The target is dUTP diphosphatase.

Target sequence: MHLKLKPENESVKSLYENHNSYHEGDSGLDLFTTNDIVIPPKCLSFKIDLQLACEAFVDKSKQGNISYYLYPRSSMGAKTPLRLSNSVGIIDASYRGNLIGIVDNLSDEEYSIPVRTRLFQLCSPNLEPITFQIVNSLSETSRGSGGLGSTG

Starting binder: DEEAFRRFLLRLLSFLRENFGFDDDDDDAFNPYELQRQGRREFRRQLRRNGRPDPRSLLRFLARTRPRARRRRFRREIRRFARRYLRRFQ

The predicted pose of the binder on its target:
Amino acid sequence: MHLKLKPENESVKSLYENHNSYHEGDSGLDLFTTNDIVIPPKCLSFKIDLQLACEAFVDKSKQGNISYYLYPRSSMGAKTPLRLSNSVGIIDASYRGNLIGIVDNLSDEEYSIPVRTRLFQLCSPNLEPITFQIVNSLSETSRGSGGLGSTG
Amino acid sequence: DEEAFRRFLLRLLSFLRENFGFDDDDDDAFNPYELQRQGRREFRRQLRRNGRPDPRSLLRFLARTRPRARRRRFRREIRRFARRYLRRFQ
Repeated sequence: MHLKLKPENESVKSLYENHNSYHEGDSGLDLFTTNDIVIPPKCLSFKIDLQLACEAFVDKSKQGNISYYLYPRSSMGAKTPLRLSNSVGIIDASYRGNLIGIVDNLSDEEYSIPVRTRLFQLCSPNLEPITFQIVNSLSETSRGSGGLGSTG
Repeated sequence: DEEAFRRFLLRLLSFLRENFGFDDDDDDAFNPYELQRQGRREFRRQLRRNGRPDPRSLLRFLARTRPRARRRRFRREIRRFARRYLRRFQ
């Protein structure tokens, strides 16, 4: 699967220009939090805006879009009180809005997440290797993007 | 004090993530949830007993409560964090 990544701003763009945890051919692309986050105790359906829009293709030929998944990383389940509220995010092939991670905090205490934390990953439907490129714009769709993913 | 503790905790978590060279999928990996839970408990204990927290004492507590196999490495990183992000204590 080949991804076009559209960061919302230069700060988010820099997270992916030097993606230290990505290795070419990995089956998942880790996503970063873009700011410090404090999630209240027992908070359900807390929305984490990843400030990143994406467009997925079968391969680098970029012939037609595909749907893909937003999964939790295994460490999120093993080492945090957070759970992905919808178990898995299905990202429609035509979706052009920012990716949103939706989590429940199962703890009776608040949970703090610093900027540049990897909680989520993108995967293809069959876990094929992932490549990506950073872009300034994505293709238009009939569904609209919910904003073109950028104000700057 | 609570806001100052949150800020302290966020900087510590960020520092440990970057300096441990840490794949979160590693079984021996640093556990941020346990760190936060233990840190908050000790912070509240210090408030009850002393009226205010001591960041240096809090860091020493966190180092002692790590799994035995990791205490030396953790203590080393905690000292580096204290030198970089905390003013020296007299």

Every structure and binding outcome here is a prediction drawn from a computed interface, and none has been measured.

## Step 1: R17V and P55Y

What do R17V, in the binder's first helix, and P55Y, in its third, do together?

Prediction: Binding is improved, and this design becomes the incumbent. Arg17 lay against target Arg116 and hydrogen-bonded to Thr117 and the Val115 backbone, whereas Val17 only grazes that loop. Position 55 makes no lasting contact either way. Removing a positive charge beside Arg116 may help, but neither mutation is tested alone.

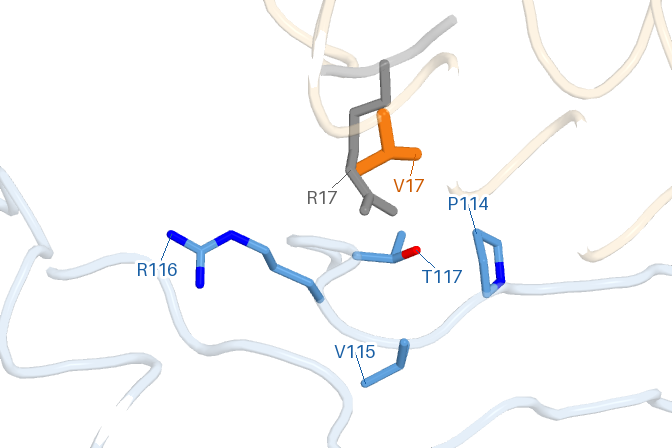
R17V beside target Pro114, Val115, Arg116 and Thr117, with the old side chain gray, the new one orange and target residues blue. Only one of the repeated predictions is pictured each time, with dashes for its possible hydrogen bonds; some don't hold up in repeat predictions, and the text doesn't count them.

## Step 2: R88E

Does reversing a charge in the binder's fourth helix with R88E matter?

Prediction: The mutation is expected to be harmless, and the incumbent stays. Neither arginine nor glutamate engages the target from here, which probably explains the tolerance.

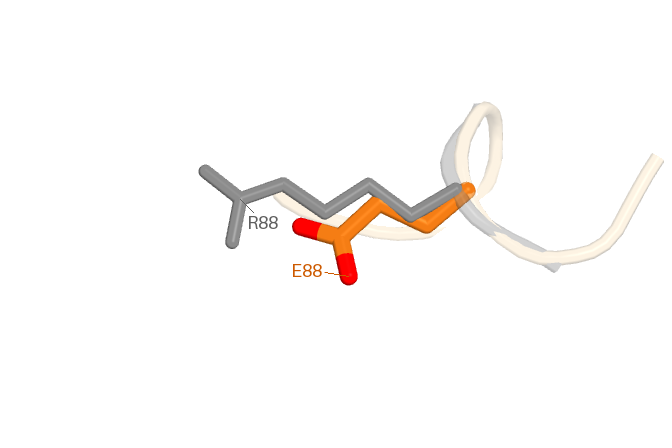
R88E, with no target residue near enough to draw.

## Step 3: S14F and V17E

How does the binder's first helix fare with S14F and V17E?

Prediction: Binding is about the same, so neither is kept. Ser14 only brushed the target, while Phe14 rests against its Pro114, Val115 and Arg116. Glu17 trades valine's faint contacts for a salt bridge to target Arg118. The chemistry looks complementary, yet the added contacts bring no net gain.

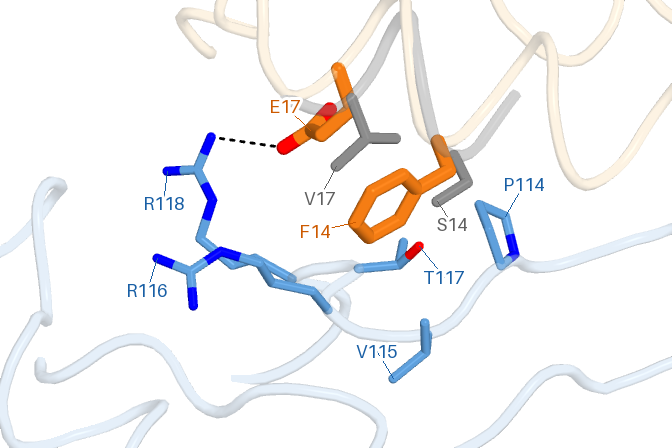
S14F and V17E with the target stretch from Pro114 to Arg118.

## Step 4: R6K

Can lysine stand in for arginine in the binder's first helix, as R6K?

Prediction: The modelled interface deteriorates, and Arg6 stays. Both residues form a salt bridge with target Glu110, but only arginine also leans on Val38. Its broad, flat guanidinium group may supply packing that lysine cannot.

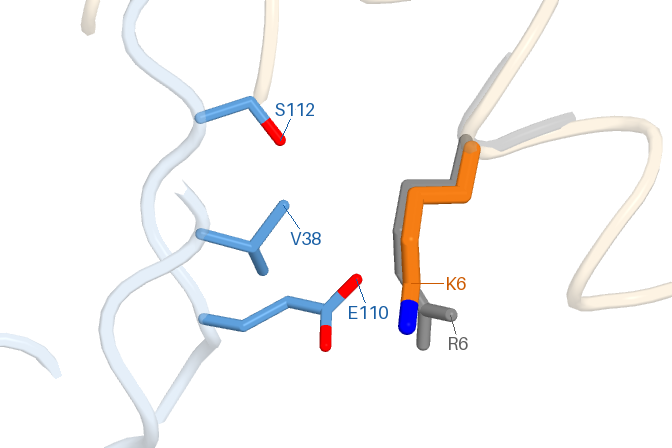
R6K with target Val38, Glu110 and Ser112.

## Step 5: D27E

What follows from D27E, which lengthens a side chain in the binder's acidic loop?

Prediction: Binding is essentially unchanged, and the incumbent stands. Asp27 skims target Lys79, while Glu27 finds no regular partner. So marginal a contact seems to cost little when lost.

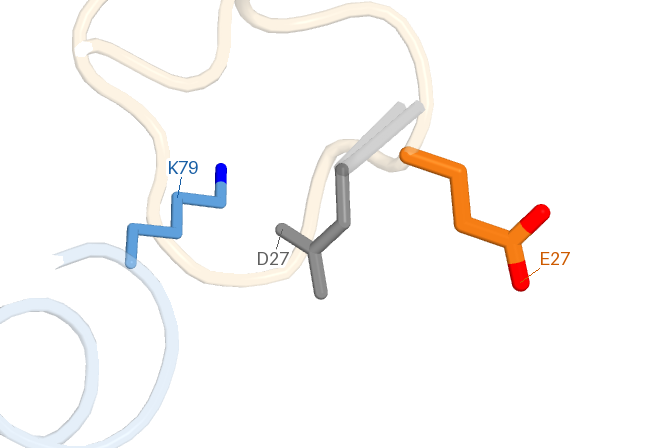
D27E near target Lys79.

## Step 6: L10I and R40S

What is the effect of L10I in the binder's first helix with R40S in its second?

Prediction: Binding is sharply reduced, and both are dropped. Ile10 sits against target Asp36 and Ser112, as leucine did. Ser40, however, loses arginine's salt bridge to target Glu109 and its hydrogen bond to the Glu110 backbone. Binder Pro32 and Tyr33 also let go of target Lys79. Shortening Arg40 is the likelier cause, though L10I cannot be excluded.

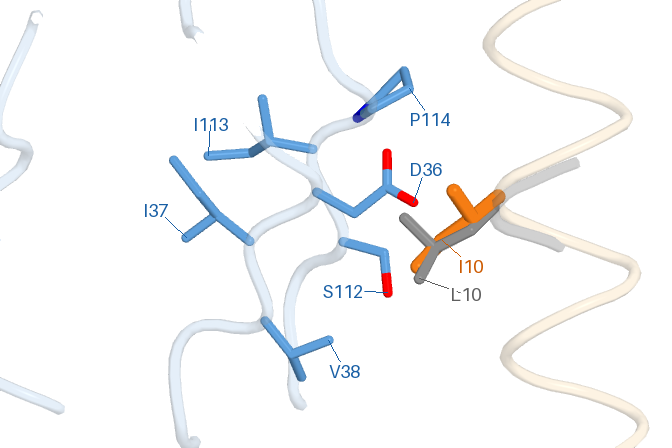
L10I among target Asp36, Val38, Ser112 and Pro114.

## Step 7: F22Y

Does adding a hydroxyl to the binder's loop through F22Y make a difference?

Prediction: The modelled interface holds level, so Phe22 remains. Either ring lies against target Thr117, and the hydroxyl gains no hydrogen bond to the target. The shared ring apparently does the work.

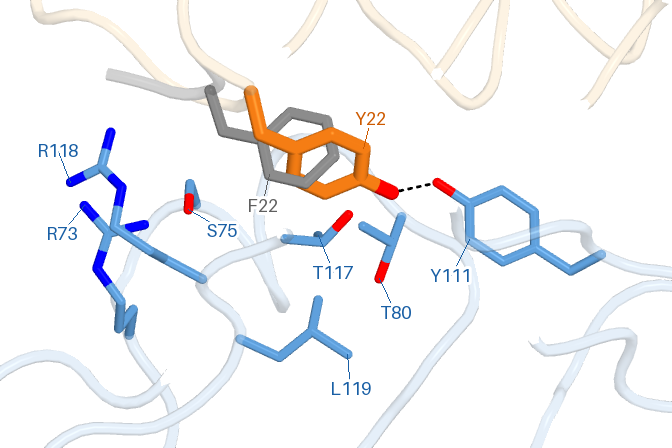
F22Y with nearby target residues, including Arg73, Thr117 and Arg118.

## Step 8: D27S

What happens when D27S removes a charge from the binder's loop?

Prediction: The change is expected to be harmless, but is not adopted. Serine grazes target Lys79 just as aspartate did. Binder Asp23 and Asp25 gain bonds to target Arg73 without net benefit. Position 27 seems not to need its charge.

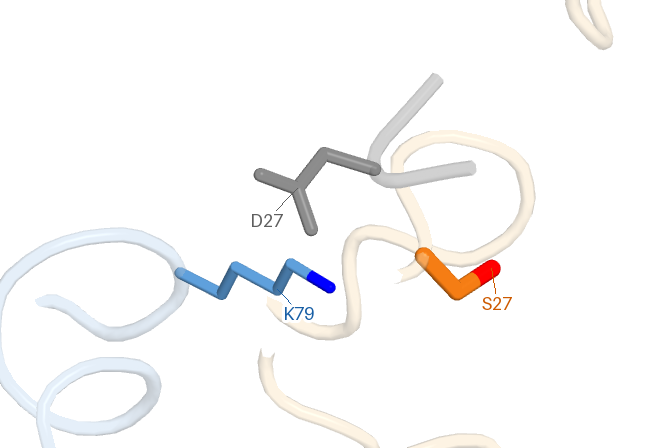
D27S near target Lys79.

## Step 9: V17I and D24S

How do V17I, in the binder's first helix, and D24S, in its loop, compare with the incumbent?

Prediction: Binding stays much the same, and neither carries forward. The larger Ile17 settles against target Pro114, which valine only brushed. Ser24 lightly touches target Lys79, where Asp24 had no consistent partner. These small additions appear to count for little.

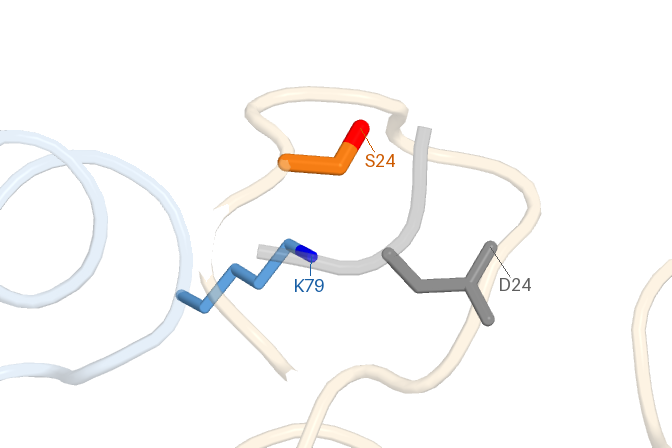
D24S near target Lys79, with the old binder overlaid on the new pose.

## Step 10: D23E

Does the extra methylene of D23E matter in the binder's loop?

Prediction: Binding is effectively unchanged, and Asp23 stays. Aspartate forms a salt bridge with target Arg118, while glutamate makes no persistent contact. That bridge therefore seems dispensable in this incumbent.

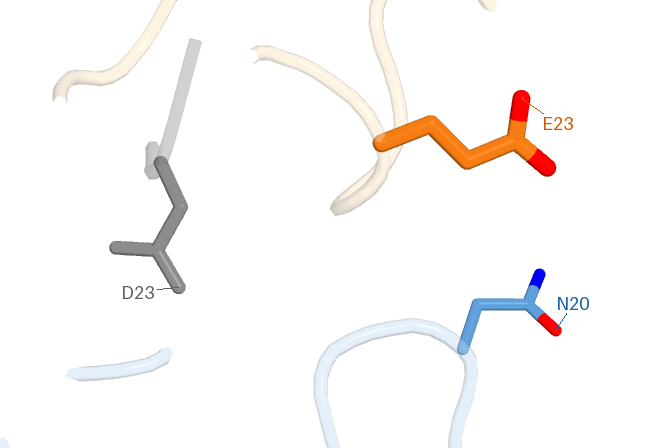
D23E near target Asn20, with the old binder overlaid on the new pose.

## Step 11: L13Y

What does an aromatic ring do in the binder's first helix, as L13Y?

Prediction: The mutation is computed to be very harmful, so Leu13 stays. Leucine nestles against target Ser112 and Pro114, while tyrosine keeps only Pro114. The larger, polar-tipped ring may fit poorly here. Binder Leu10 and Arg40 gain packing, however, so contacts alone do not explain the size of the drop.

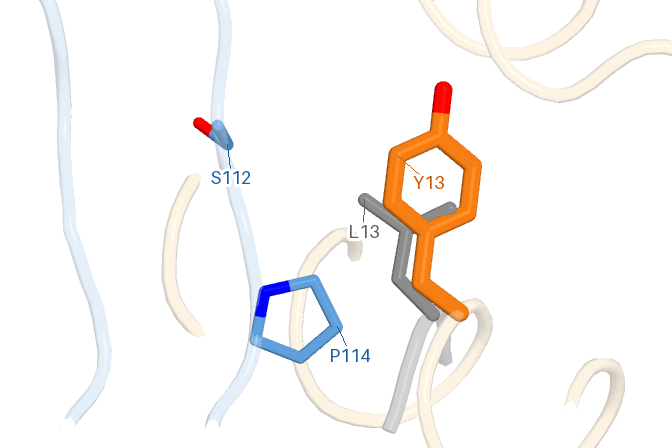
L13Y with target Ser112 and Pro114.

## Step 12: N31S

What comes of N31S, just before the binder's second helix?

Prediction: The modelled interface improves, making this the new incumbent. Asn31 merely rested against target Lys79, whereas Ser31 hydrogen-bonds to its backbone. Binder Leu10 and Ser14 also gain contact with target Pro114, and the Asp23 backbone bonds to target Arg73. The short hydroxyl side chain may let the binder seat more closely.

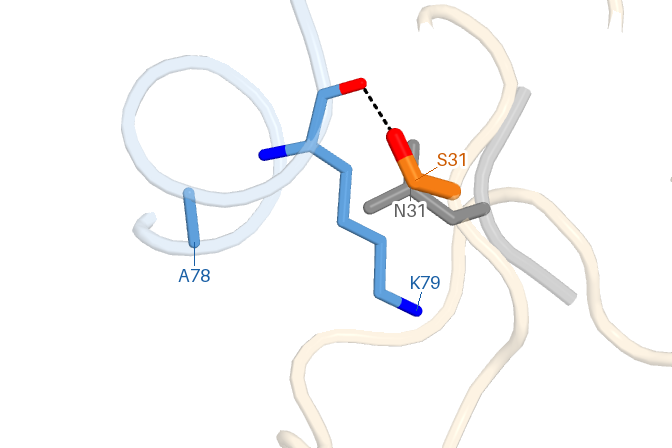
N31S beside target Ala78 and Lys79.

## Step 13: D25P and E77L

How does the binder respond to D25P in its loop and E77L in its fourth helix?

Prediction: The pair is expected to diminish binding and is set aside. Asp25 forms a salt bridge with target Arg73 and hydrogen bonds with Ser74 and Ser75. Proline, lacking both a carboxylate and a backbone NH, only rests against Ser75. Position 77 stays clear of the target, so the lost polar network is the probable, though not isolated, cause.

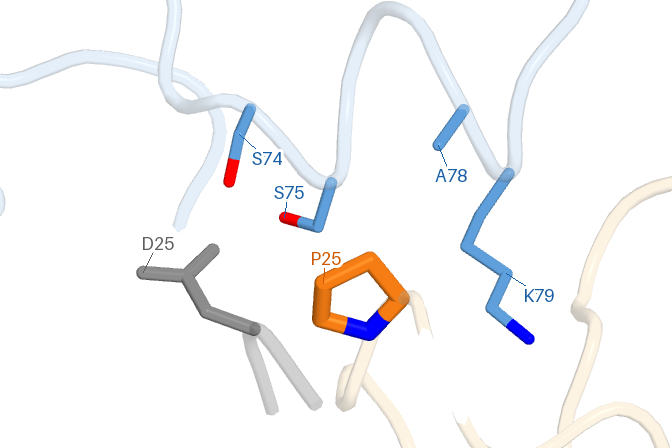
D25P near target Ser74, Ser75, Ala78 and Lys79, with the old binder overlaid on the new pose.

## Step 14: D23N and R40Y

What results from D23N in the binder's loop with R40Y in its second helix?

Prediction: The modelled interface deteriorates badly, and the incumbent stands. Asn23 still hydrogen-bonds to target Arg73 and Arg118, but loses the Arg118 salt bridge and a bond to Ser75. Tyr40 touches and hydrogen-bonds to target Glu110, yet cannot reproduce arginine's salt bridges to Glu109 and Glu110. Binder Ser31 also loses its bond to target Lys79. Steps 6 and 10 cast suspicion on position 40, without isolating it.

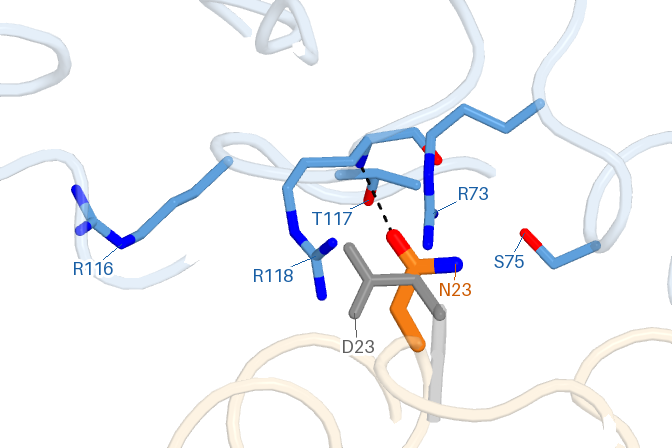
D23N with target Arg73, Ser75, Thr117 and Arg118.

## Step 15: A4L and R66Q

What do A4L, in the binder's first helix, and R66Q, in a later loop, contribute?

Prediction: Binding is about unchanged, and neither is retained. Neither position holds the target before or after, which probably explains the indifference.

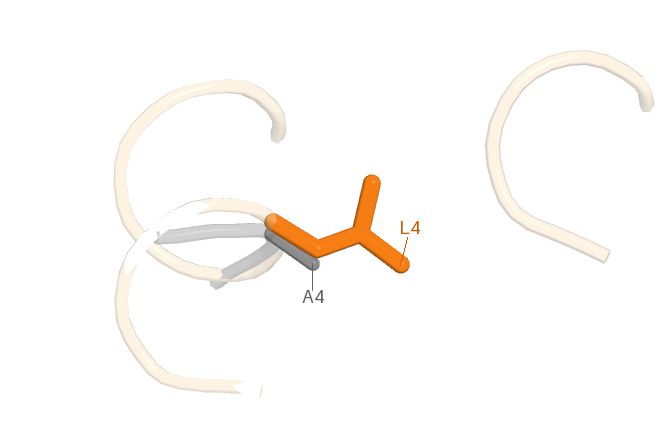
A4L, with no target residue near enough to draw.

## The final design

The best design comes from step 12 and carries R17V, N31S and P55Y. Its interface is modelled with confidence, and its predicted binding is greatly improved over the start.

Final binder: DEEAFRRFLLRLLSFLVENFGFDDDDDDAFSPYELQRQGRREFRRQLRRNGRPDYRSLLRFLARTRPRARRRRFRREIRRFARRYLRRFQ

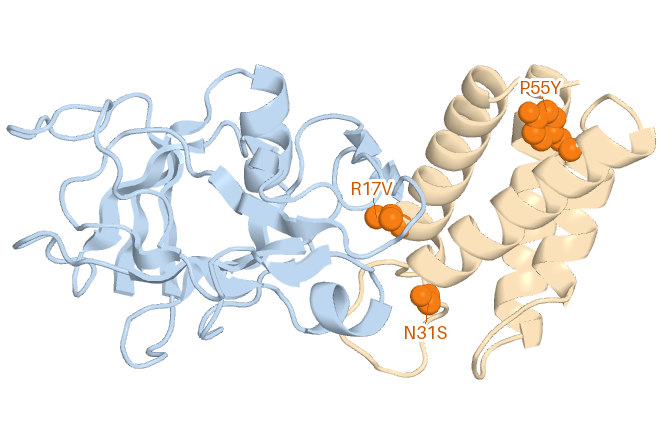
The final complex, with the target pale blue, the binder pale orange and side chains that differ from the start as orange spheres.

## What this target wants

The predictions favor positive charge facing target Glu109 and Glu110, supplied by binder Arg6, Arg40 and Arg44. Lysine is a poorer choice at 6, and both designs lacking Arg40 fare much worse, though each carries another mutation.

Around target Ser112 and Pro114, they favor aliphatic packing from binder Leu10 and Leu13, with tyrosine best avoided at 13. Binder Pro32, Tyr33 and Gln36, never varied, cover target Lys79, Pro81, Tyr111 and Ser112.

Near target Arg73, Ser75 and Lys79, they favor short polar side chains on the binder: aspartate rather than proline at 25, and serine over asparagine at 31. Binder positions 17, 22 and 27 tolerate the alternatives tried after step 1, but extra contacts at 14 and 17 bring no predicted gain.